Editing an antibody Fv against dodecin

The target was dodecin from Actinomycetes, with this sequence: MSNHTYRVTEIVGTSPDGVDEAIRNGINRASQTLRNLDWFEVTQVRGQLEDGQIAHWQVGLKVGFRLEESE

The starting heavy chain (HC) and light chain (LC), each numbered sequentially, were: VH: EVQLVESGGGVVQPGGSLRLSCVASGFTFSDYEDNWVRQAPGKGLEWVAFVSTDGKKKYYAESVRGRFTISRDDSKNTVFLQMDSLRPEDTAIYYCAKIYLNKERNEVPSAFQHWGQGTLVTVSS VL: QSALTQPASVSGSPGQSITISCTGTSSNLGDNNLVSWYRQHPGEAPKAIIFDNSKRPSGISNRFSGSKFGNTASLTISGLQAEDEADYYCAANLNGYRWLFGGGTKVTVL

The predicted pose of the binder on its target:
């Protein structure tokens, strides 16, 4: 049995279409080049306002990914 | 020097099977993700399959899902593509292609960095 | 989805610049999809010339540049040379593990 060590990095996902879509966008972009993404944590939800309307959702995320064991 | 050498191609009838191999040298084999990319005669490139550095994640193009199986054997520095239920549209040159995983940062570049010279598979009656 | 859209052919004279387009949709070549470009000389394996939209691998001439705007990626070859005559493919990284190629563009140096 091994214990996993995680590196945590912060990203911000955005979307005009809601919080869930902003999270998916952030994770999808991170997944392009980061491996072993195991979990995320929402740290902030913010919105950009224009003319009294929500233009974009801005969702702060911590993403944890497992470090590969050395050989 | 780094090299990727594919083998196992040949002529087979529809419904038949082949097993392709890609032997790597000059690499730290466990630092690379492996892919197969194929090219039908006179046509463009098509991604076929992916396997992670530890062999646990595998993904396939929809056109081959359920018929092809990718695997790796670290003791032989070799990546395999088992191709079952072959069809004429599977006729192509099959390339193995590698992506370096920076294990310290868990990062890859978004490109196939190393390619073999390919092995030809012909499916015809 | 079958392939990203590239022109079938592009030609130019030595010393000129040419640009190859690669167009997809918001789902396969959008803000979250990184693009790479490959050159393939006849009878040879492809070789990566651009990754992560605009970066060049070591050993690739700065005559090659890549960009992405909207759902379209572009490869520009400046100072066109005879050796640039080849097939060029774009590829989009769909979710880190799956890939979609363009149909390819034949570059002719006149």
């Amino acid at each position: 049995m091994s214990n996993h060590t995680y590196r945590v990095t912060e990203i911000v996902g955005t979307s005009p279409d809601g919080v869930d879509e902003a999270i998916r966008n952030g994770i999808n972009r991170a997944s392009q080049t980061l491996r072993n993404l195991d979990w995320f944590e929402v740290t902030q939800v913010r919105g950009q306002l224009e003319d009294g309307q929500i233009a974009h959702w801005q969702v702060g995320l911590k993403v944890g990914f497992r470090l590969e064991e050395s050989e | 020097e780094v090299q990727l050498v594919e083998s196992g191609g040949g002529v087979v009838q529809p419904g038949g099977s082949l097993r392709l191999s890609c032997v790597a040298s000059g690499f730290t084999f466990s630092d690379y993700e492996d892919n197969w990319v194929r090219q039908a005669p006179g046509k463009g490139l098509e991604w076929v399959a992916f396997v992670s550095t530890d062999g646990k994640k595998k993904y396939y193009a929809e056109s081959v899902r359920g018929r092809f199986t990718i695997s790796r054997d670290d003791s032989k520095n070799t990546v395999f593509l088992q191709m079952d239920s072959l069809r004429p549209e599977d006729t192509a040159i099959y390339y193995c292609a590698k992506i370096y995983l920076n294990k310290e940062r868990n990062e890859v570049p978004s490109a196939f960095q190393h390619w073999g010279q390919g092995t030809l598979v012909t499916v015809s009656s | 989805q079958s392939a990203l859209t590239q022109p079938a052919s592009v030609s130019g004279s030595p010393g000129q610049s040419i640009t190859i387009s690669c167009t997809g949709t918001s789902s396969n070549l959008g803000d979250n999809n990184l693009v790479s470009w490959y050159r393939q000389h006849p009878g040879e394996a492809p070789k990566a010339i651009i990754f992560d939209n605009s970066k060049r691998p070591s050993g690739i001439s700065n005559r090659f540049s890549g960009s992405k705007f909207g759902n379209t990626a572009s490869l520009t070859i400046s100072g066109l040379q005879a050796e640039d005559e080849a097939d060029y493919y774009c590829a989009a990284n769909l979710n880190g593990y799956r890939w979609l190629f363009g149909g390819g563009t034949k570059v002719t140096v006149l």

All structures and binding effects here were computed rather than measured, and could be mistaken.

The mutant with HC Asn106Gly and LC Arg98Thr, set against the starting design, was predicted to be a stronger binder. Gly106 kept the main-chain hydrogen bond with target Arg35 but gave up the asparagine's side-chain contacts with target Arg35, Phe65 and Arg66. LC position 98 had no stable contact before or after, and HC Asp54 came near the like-charged target Glu68. These contacts did not explain the gain. Both edits were carried forward.

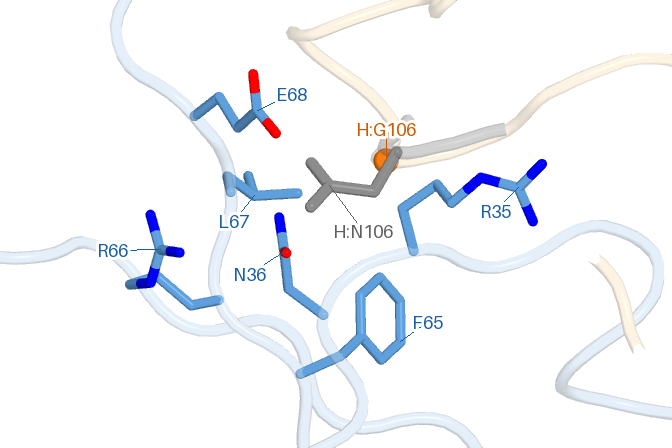
HC Asn106Gly, with the old side chain in gray, the new residue in orange, and target residues including Arg35, Phe65 and Arg66 in blue. In every panel, a dashed line is a polar contact in that particular model; the text goes by what most predictions agree on, which may be fewer bonds.

The mutant with HC Glu33Asp and HC Leu101Phe lost a great deal of predicted affinity. Glu33 had formed a salt bridge with target Arg35, and Leu101 had rested against target Arg35 and Glu68. The mutant could not be placed reliably, but aspartate may have been too short for the bridge, or phenylalanine a poor fit beside it. Neither was kept.

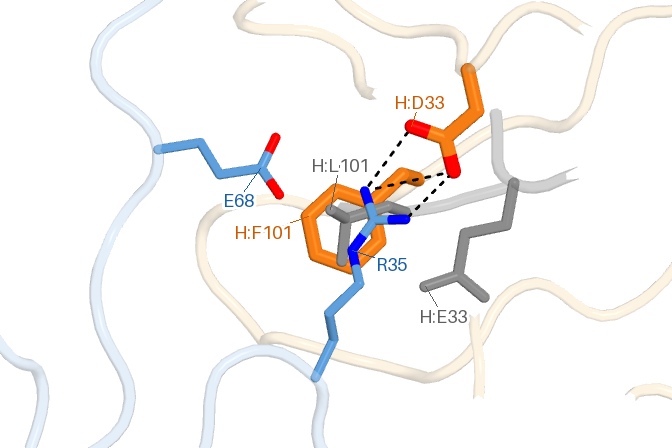
HC Glu33Asp and Leu101Phe beside target Arg35 and Glu68.

With LC Asn32Gln and LC Asn33Leu introduced, the computed affinity held roughly steady. Asn32 had hydrogen-bonded to the backbone of target Asn25 and lain against target Asn25, Asn28 and Arg29, whereas glutamine only leaned on Asn25. Leu33 made fuller contact with target Gln32, while LC Asn93 lost a hydrogen bond to that residue's backbone. Gains and losses may have cancelled, and the edits were not adopted.

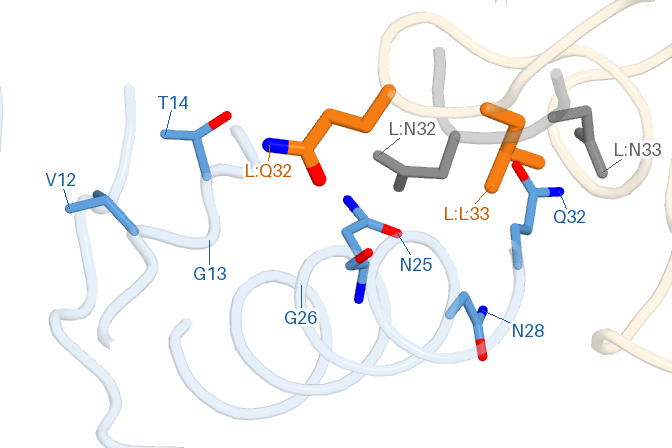
LC Asn32Gln and Asn33Leu near target Asn25, Asn28 and Gln32.

The mutant with HC Glu33Asp, LC Asn32His and LC Asp52Trp was expected to bind far less tightly than the best design so far. Its placement was uncertain, and it was dropped. The edits altered the salt-bridge partner of target Arg35, the asparagine at target Asn25 and a residue that grazed target Thr33. HC Asp33 had now appeared in two large losses, suggesting that glutamate's reach mattered, though neither mutant isolated it.

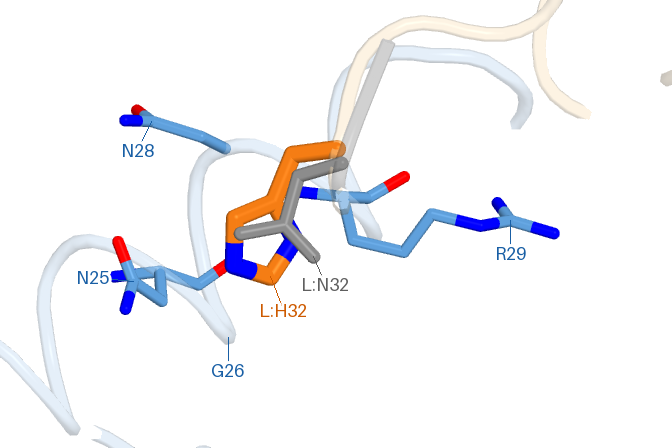
LC Asn32His, laid onto the earlier design's pose, near target Asn25, Asn28 and Arg29.

In the model, HC Leu101His with HC Val108Pro appeared to leave the Fv much worse at binding. Both original residues had touched target Arg35, and Val108 had shared a main-chain hydrogen bond with target Thr33. Proline lacks an amide hydrogen and restricts the backbone, so it may have disrupted that pairing, while histidine made a nonpolar contact site more polar. No dependable complex emerged, and the pair was set aside.

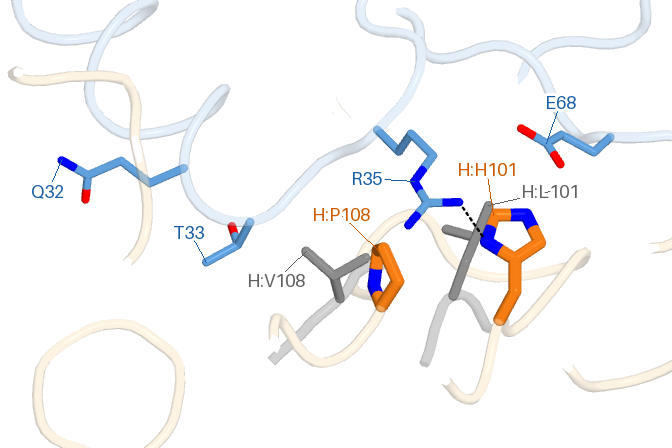
HC Leu101His and Val108Pro with target Thr33, Arg35 and Glu68.

The takeaway for HC Gly106Asn, HC Glu107Ile and LC Leu34Ile was that predicted binding deteriorated. Gly106 had paired with the backbone of target Arg35, Glu107 had lain against target Leu34, and LC Leu34 had met target Arg29 and Gln32. Restoring asparagine, or adding side chains that branch close to the backbone, may have strained the loops, but the structure was too uncertain to tell. None was retained.

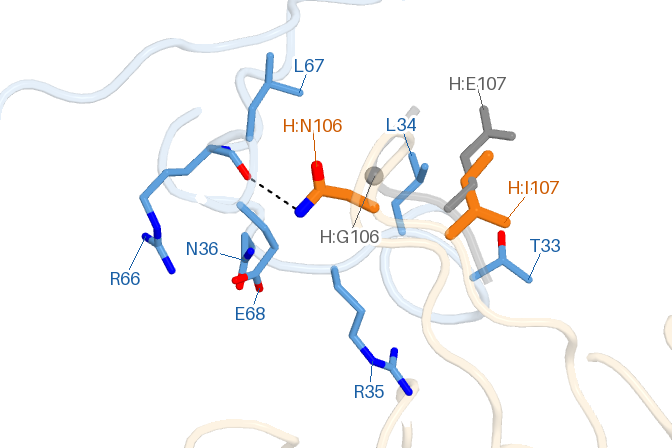
HC Gly106Asn and Glu107Ile near target Leu34, Arg35 and Arg66.

The mutant with HC Ser30Gly, HC Leu101Val and LC Gly96Arg, set against the best design so far, was a far weaker binder in the prediction. Ser30 had only brushed target Glu71, but Leu101 had touched target Arg35 and the Gly96 backbone had hydrogen-bonded to it. A new arginine there could have crowded and repelled Arg35, and valine may have fallen short of it. The mutant had no trustworthy placement and was discarded.

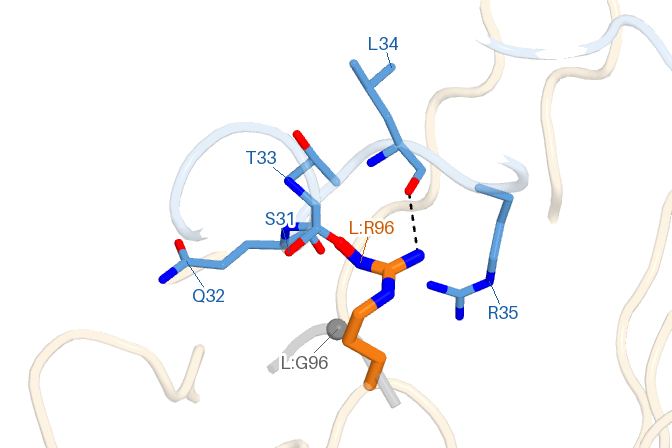
LC Gly96Arg beside the target stretch from Ser31 to Arg35.

The mutant with HC Glu107Ile and LC Asn32Asp lost much of its computed affinity. Aspartate might have seemed a good partner for nearby target Arg29, but it lacks the amide that can donate a hydrogen bond to the backbone of target Asn25. Isoleucine again replaced the glutamate beside target Leu34. Without a reliable structure, either edit could have been responsible, and both were dropped.

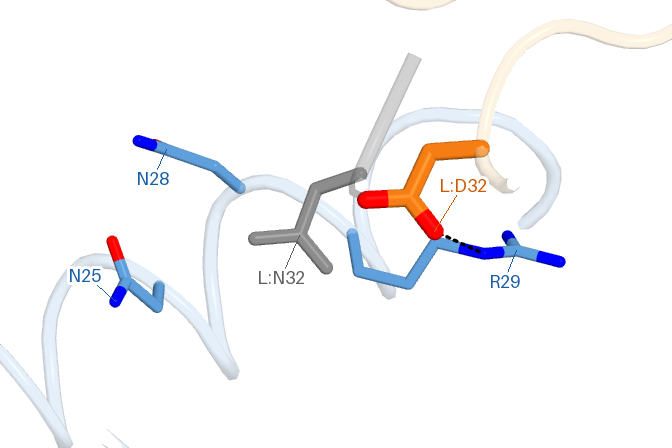
LC Asn32Asp with target Asn25, Asn28 and Arg29.

With HC Phe50Tyr, HC Arg105Phe and LC Leu34Pro introduced, predicted affinity fell sharply. Phe50 had skimmed target Arg35, and Arg105 had sat near the like-charged target Arg7. Any relief from removing that charge was apparently outweighed, perhaps because proline disturbed the backbone hydrogen bond from LC position 34 to target Gln32. The new contacts could not be established, and the edits were left behind.

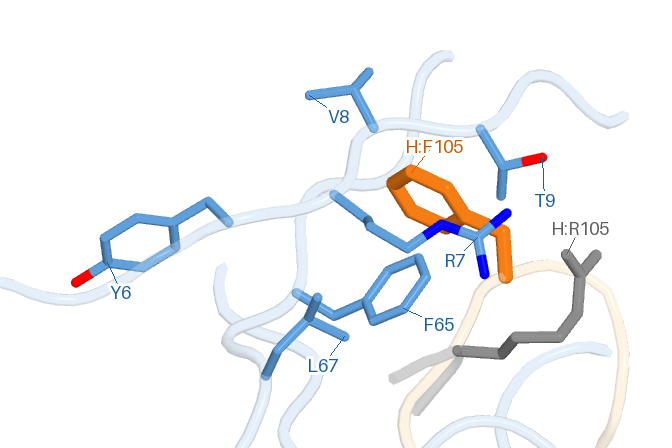
HC Arg105Phe, laid onto the earlier design's pose, near target Arg7, Phe65 and Leu67.

The mutant with HC Phe50Met, LC Asn93Leu and LC Tyr97Leu was expected to bind much less tightly than the best design so far. Asn93 had hydrogen-bonded with target Gln32, Tyr97 had lain against target Arg35, and Phe50 had been at that arginine's edge. Losing a polar amide, along with aromatic rings of the kind that suit arginine, plausibly hurt, although the complex was too uncertain to confirm this. Nothing was carried forward.

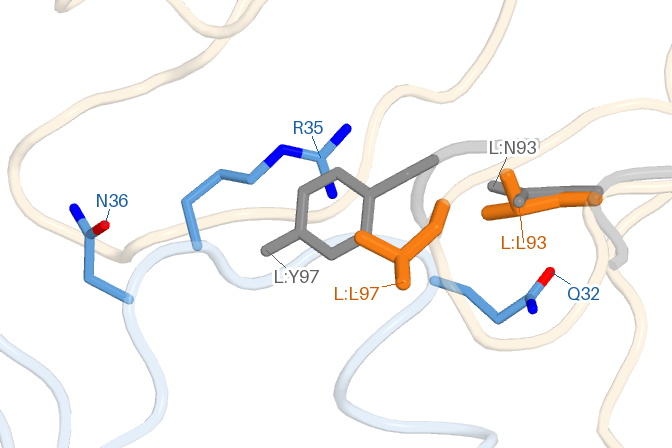
LC Asn93Leu and Tyr97Leu, laid onto the earlier design's pose, near target Gln32, Arg35 and Asn36.

In the model, HC Lys103Met with LC Leu94Thr appeared to leave the Fv worse at binding. Lys103 had rested on target Glu68 and hydrogen-bonded to the backbone of target Glu69, while Leu94 had scarcely reached target Gln32. Uncharged methionine may have suited that acidic stretch less well, but no clear binding arrangement was found. The pair was not kept.

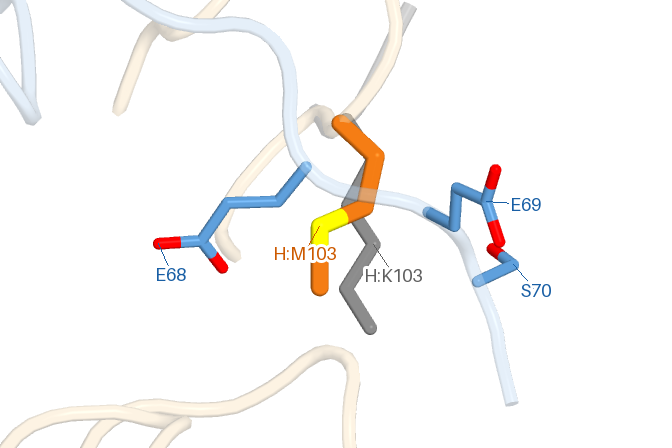
HC Lys103Met beside target Glu68, Glu69 and Ser70.

The takeaway for HC Asn102Asp, HC Val108Phe and LC Asn33Gln was that predicted binding improved. Phe108 kept the main-chain bond with target Thr33 and extended valine's packing on target Thr33 and Arg35 to Gln32 and Leu34. Asp102 had no lasting contact, and Gln33 only grazed target Gln32. LC Asn32 lost its contact with target Arg29, and LC Asn93 its bond to the backbone of target Gln32. The ring's broader coverage was a plausible contributor, though untested alone. All three edits were carried forward.

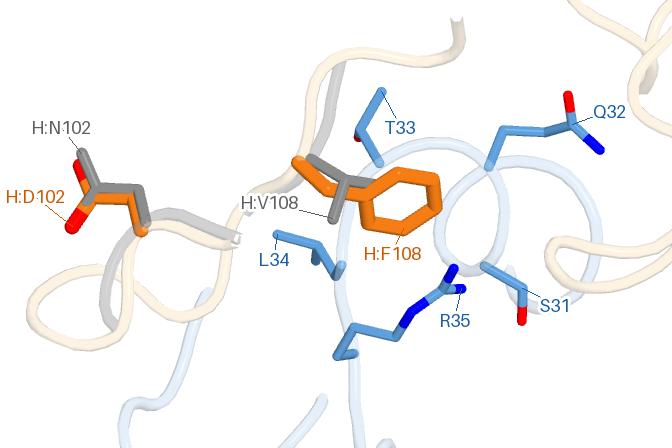
HC Val108Phe and Asn102Asp with target Ser31 through Arg35.

The mutant with HC Pro109Ile, HC Ala111Tyr and LC Leu94Arg, set against the best design so far, was predicted to be a stronger binder. Neither HC position held a steady contact before or after, and LC position 94 stayed at the fringe of target Gln32. Elsewhere, HC Phe50 settled against target Arg35, HC Lys57 hydrogen-bonded to target Asn36, and HC Phe108 reached target Ser31, while HC Lys103, LC Asn32 and LC Asn93 shed some contact. The effect may therefore have been indirect, through loop shape. All three edits were kept.

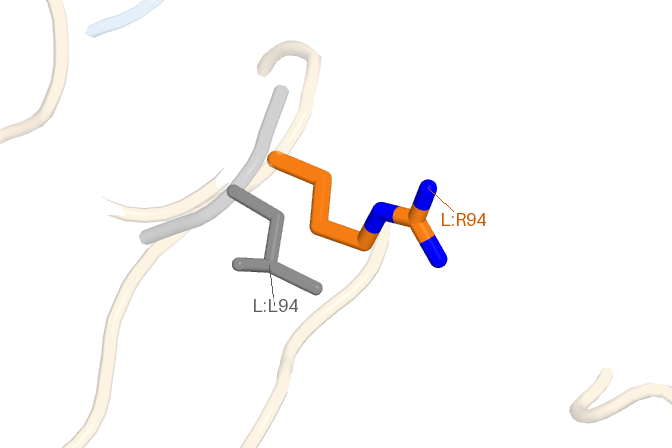
LC Leu94Arg, with no target residue close enough to be drawn.

The mutant with HC Gly106Asn and HC Phe108Val lost a large share of its predicted affinity. Asparagine regained contacts with target Phe65 and Arg66, and HC Glu107 picked up target Thr33, but valine covered only target Thr33 and Arg35. The new contacts of HC Phe50 and Lys57 vanished, as did a backbone bond from HC Arg105 to target Arg7. This double reversion supported Gly106 and Phe108 as a pair, without separating their effects, and both stayed.

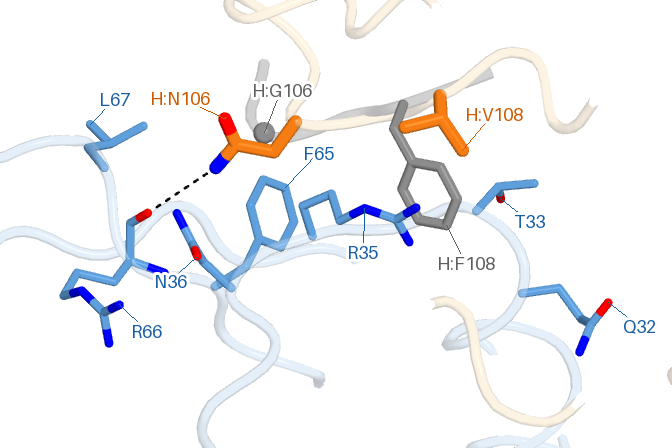
HC Gly106Asn and Phe108Val near target Thr33, Arg35, Phe65 and Arg66.

With HC Lys57Thr, HC Gly106Ala and HC Phe108Pro introduced, computed affinity fell steeply. The edits removed the lysine bonded to target Asn36 and changed both residues paired with the target backbone at Thr33 and Arg35. Proline may again have upset that pairing, and alanine may have restricted the loop. No credible placement was available to check this, and the mutant was discarded.

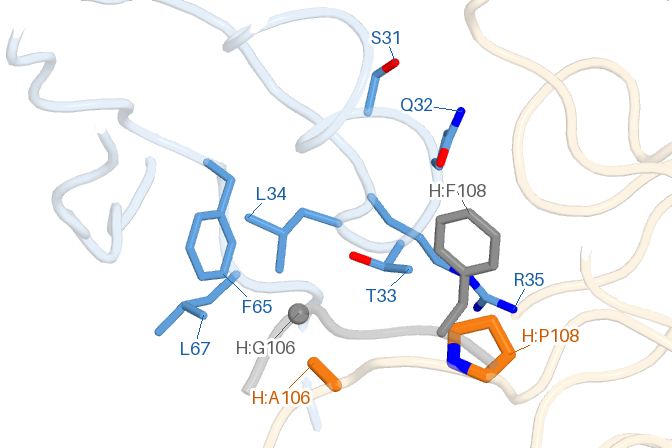
HC Phe108Pro and Gly106Ala with target Ser31 through Arg35 and Phe65.

The mutant with HC Phe108Leu, LC Asn32Lys and LC Asn95Pro was expected to bind far less tightly than the best design so far. Leucine kept the main-chain bond but, like valine, covered only target Thr33 and Arg35, and HC Phe50 again lost its packing on Arg35. LC Lys32 lost the hydrogen bond to target Asn25 and brought positive charge against target Arg29, while LC position 95 stayed peripheral. Reduced packing and repulsion may both have contributed. These edits were dropped.

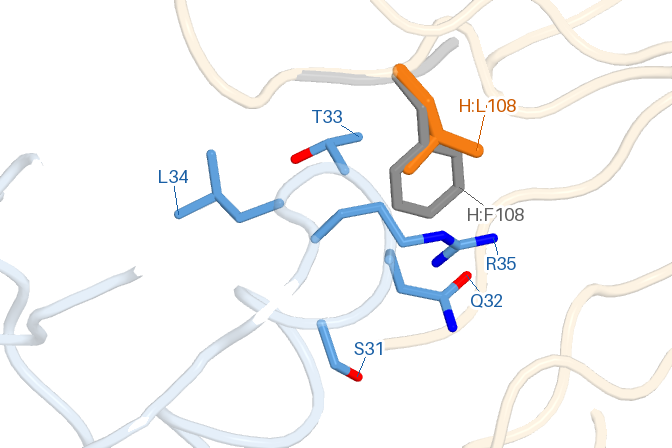
HC Phe108Leu beside target Ser31 through Arg35.

The best design overall carried HC Asn102Asp, Asn106Gly, Val108Phe, Pro109Ile and Ala111Tyr, with LC Asn33Gln, Leu94Arg and Arg98Thr. It was predicted to bind far better than the start, and its interface was modelled with moderate confidence. Its sequence was: VH: EVQLVESGGGVVQPGGSLRLSCVASGFTFSDYEDNWVRQAPGKGLEWVAFVSTDGKKKYYAESVRGRFTISRDDSKNTVFLQMDSLRPEDTAIYYCAKIYLDKERGEFISYFQHWGQGTLVTVSS VL: QSALTQPASVSGSPGQSITISCTGTSSNLGDNQLVSWYRQHPGEAPKAIIFDNSKRPSGISNRFSGSKFGNTASLTISGLQAEDEADYYCAANRNGYTWLFGGGTKVTVL

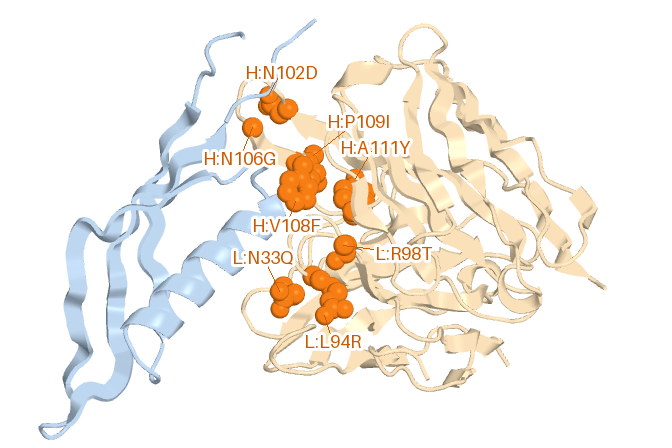
The whole final complex, with the target in pale blue, the binder in pale orange and side chains that differ from the start as orange spheres.

The predictions favored a binder that surrounded target Arg35 and followed the backbone leading up to it. Around that arginine they favored a long acidic side chain at HC 33, leucine at HC 101, aromatic rings at HC 50 and LC 97, and glycine at LC 96. Along the backbone they favored glycine at HC 106 together with phenylalanine at HC 108, which paired with target Arg35 and Thr33 respectively while the phenylalanine covered target Ser31 through Arg35.

On the target helix from Asn25 to Gln32, the favored residues were a neutral amide at LC 32, leucine at LC 34 and asparagine at LC 93. Lysines at HC 57 and 103 appeared to suit target Asn36 and the acidic tail. Because edits always came in groups, each preference remained an inference. On that footing, the predictions argued against shortening the salt-bridge partner of target Arg35, enlarging the interface glycines, shrinking HC Phe108, adding positive charge beside target Arg29 or Arg35, and placing proline where the binder's backbone hydrogen-bonded to the target.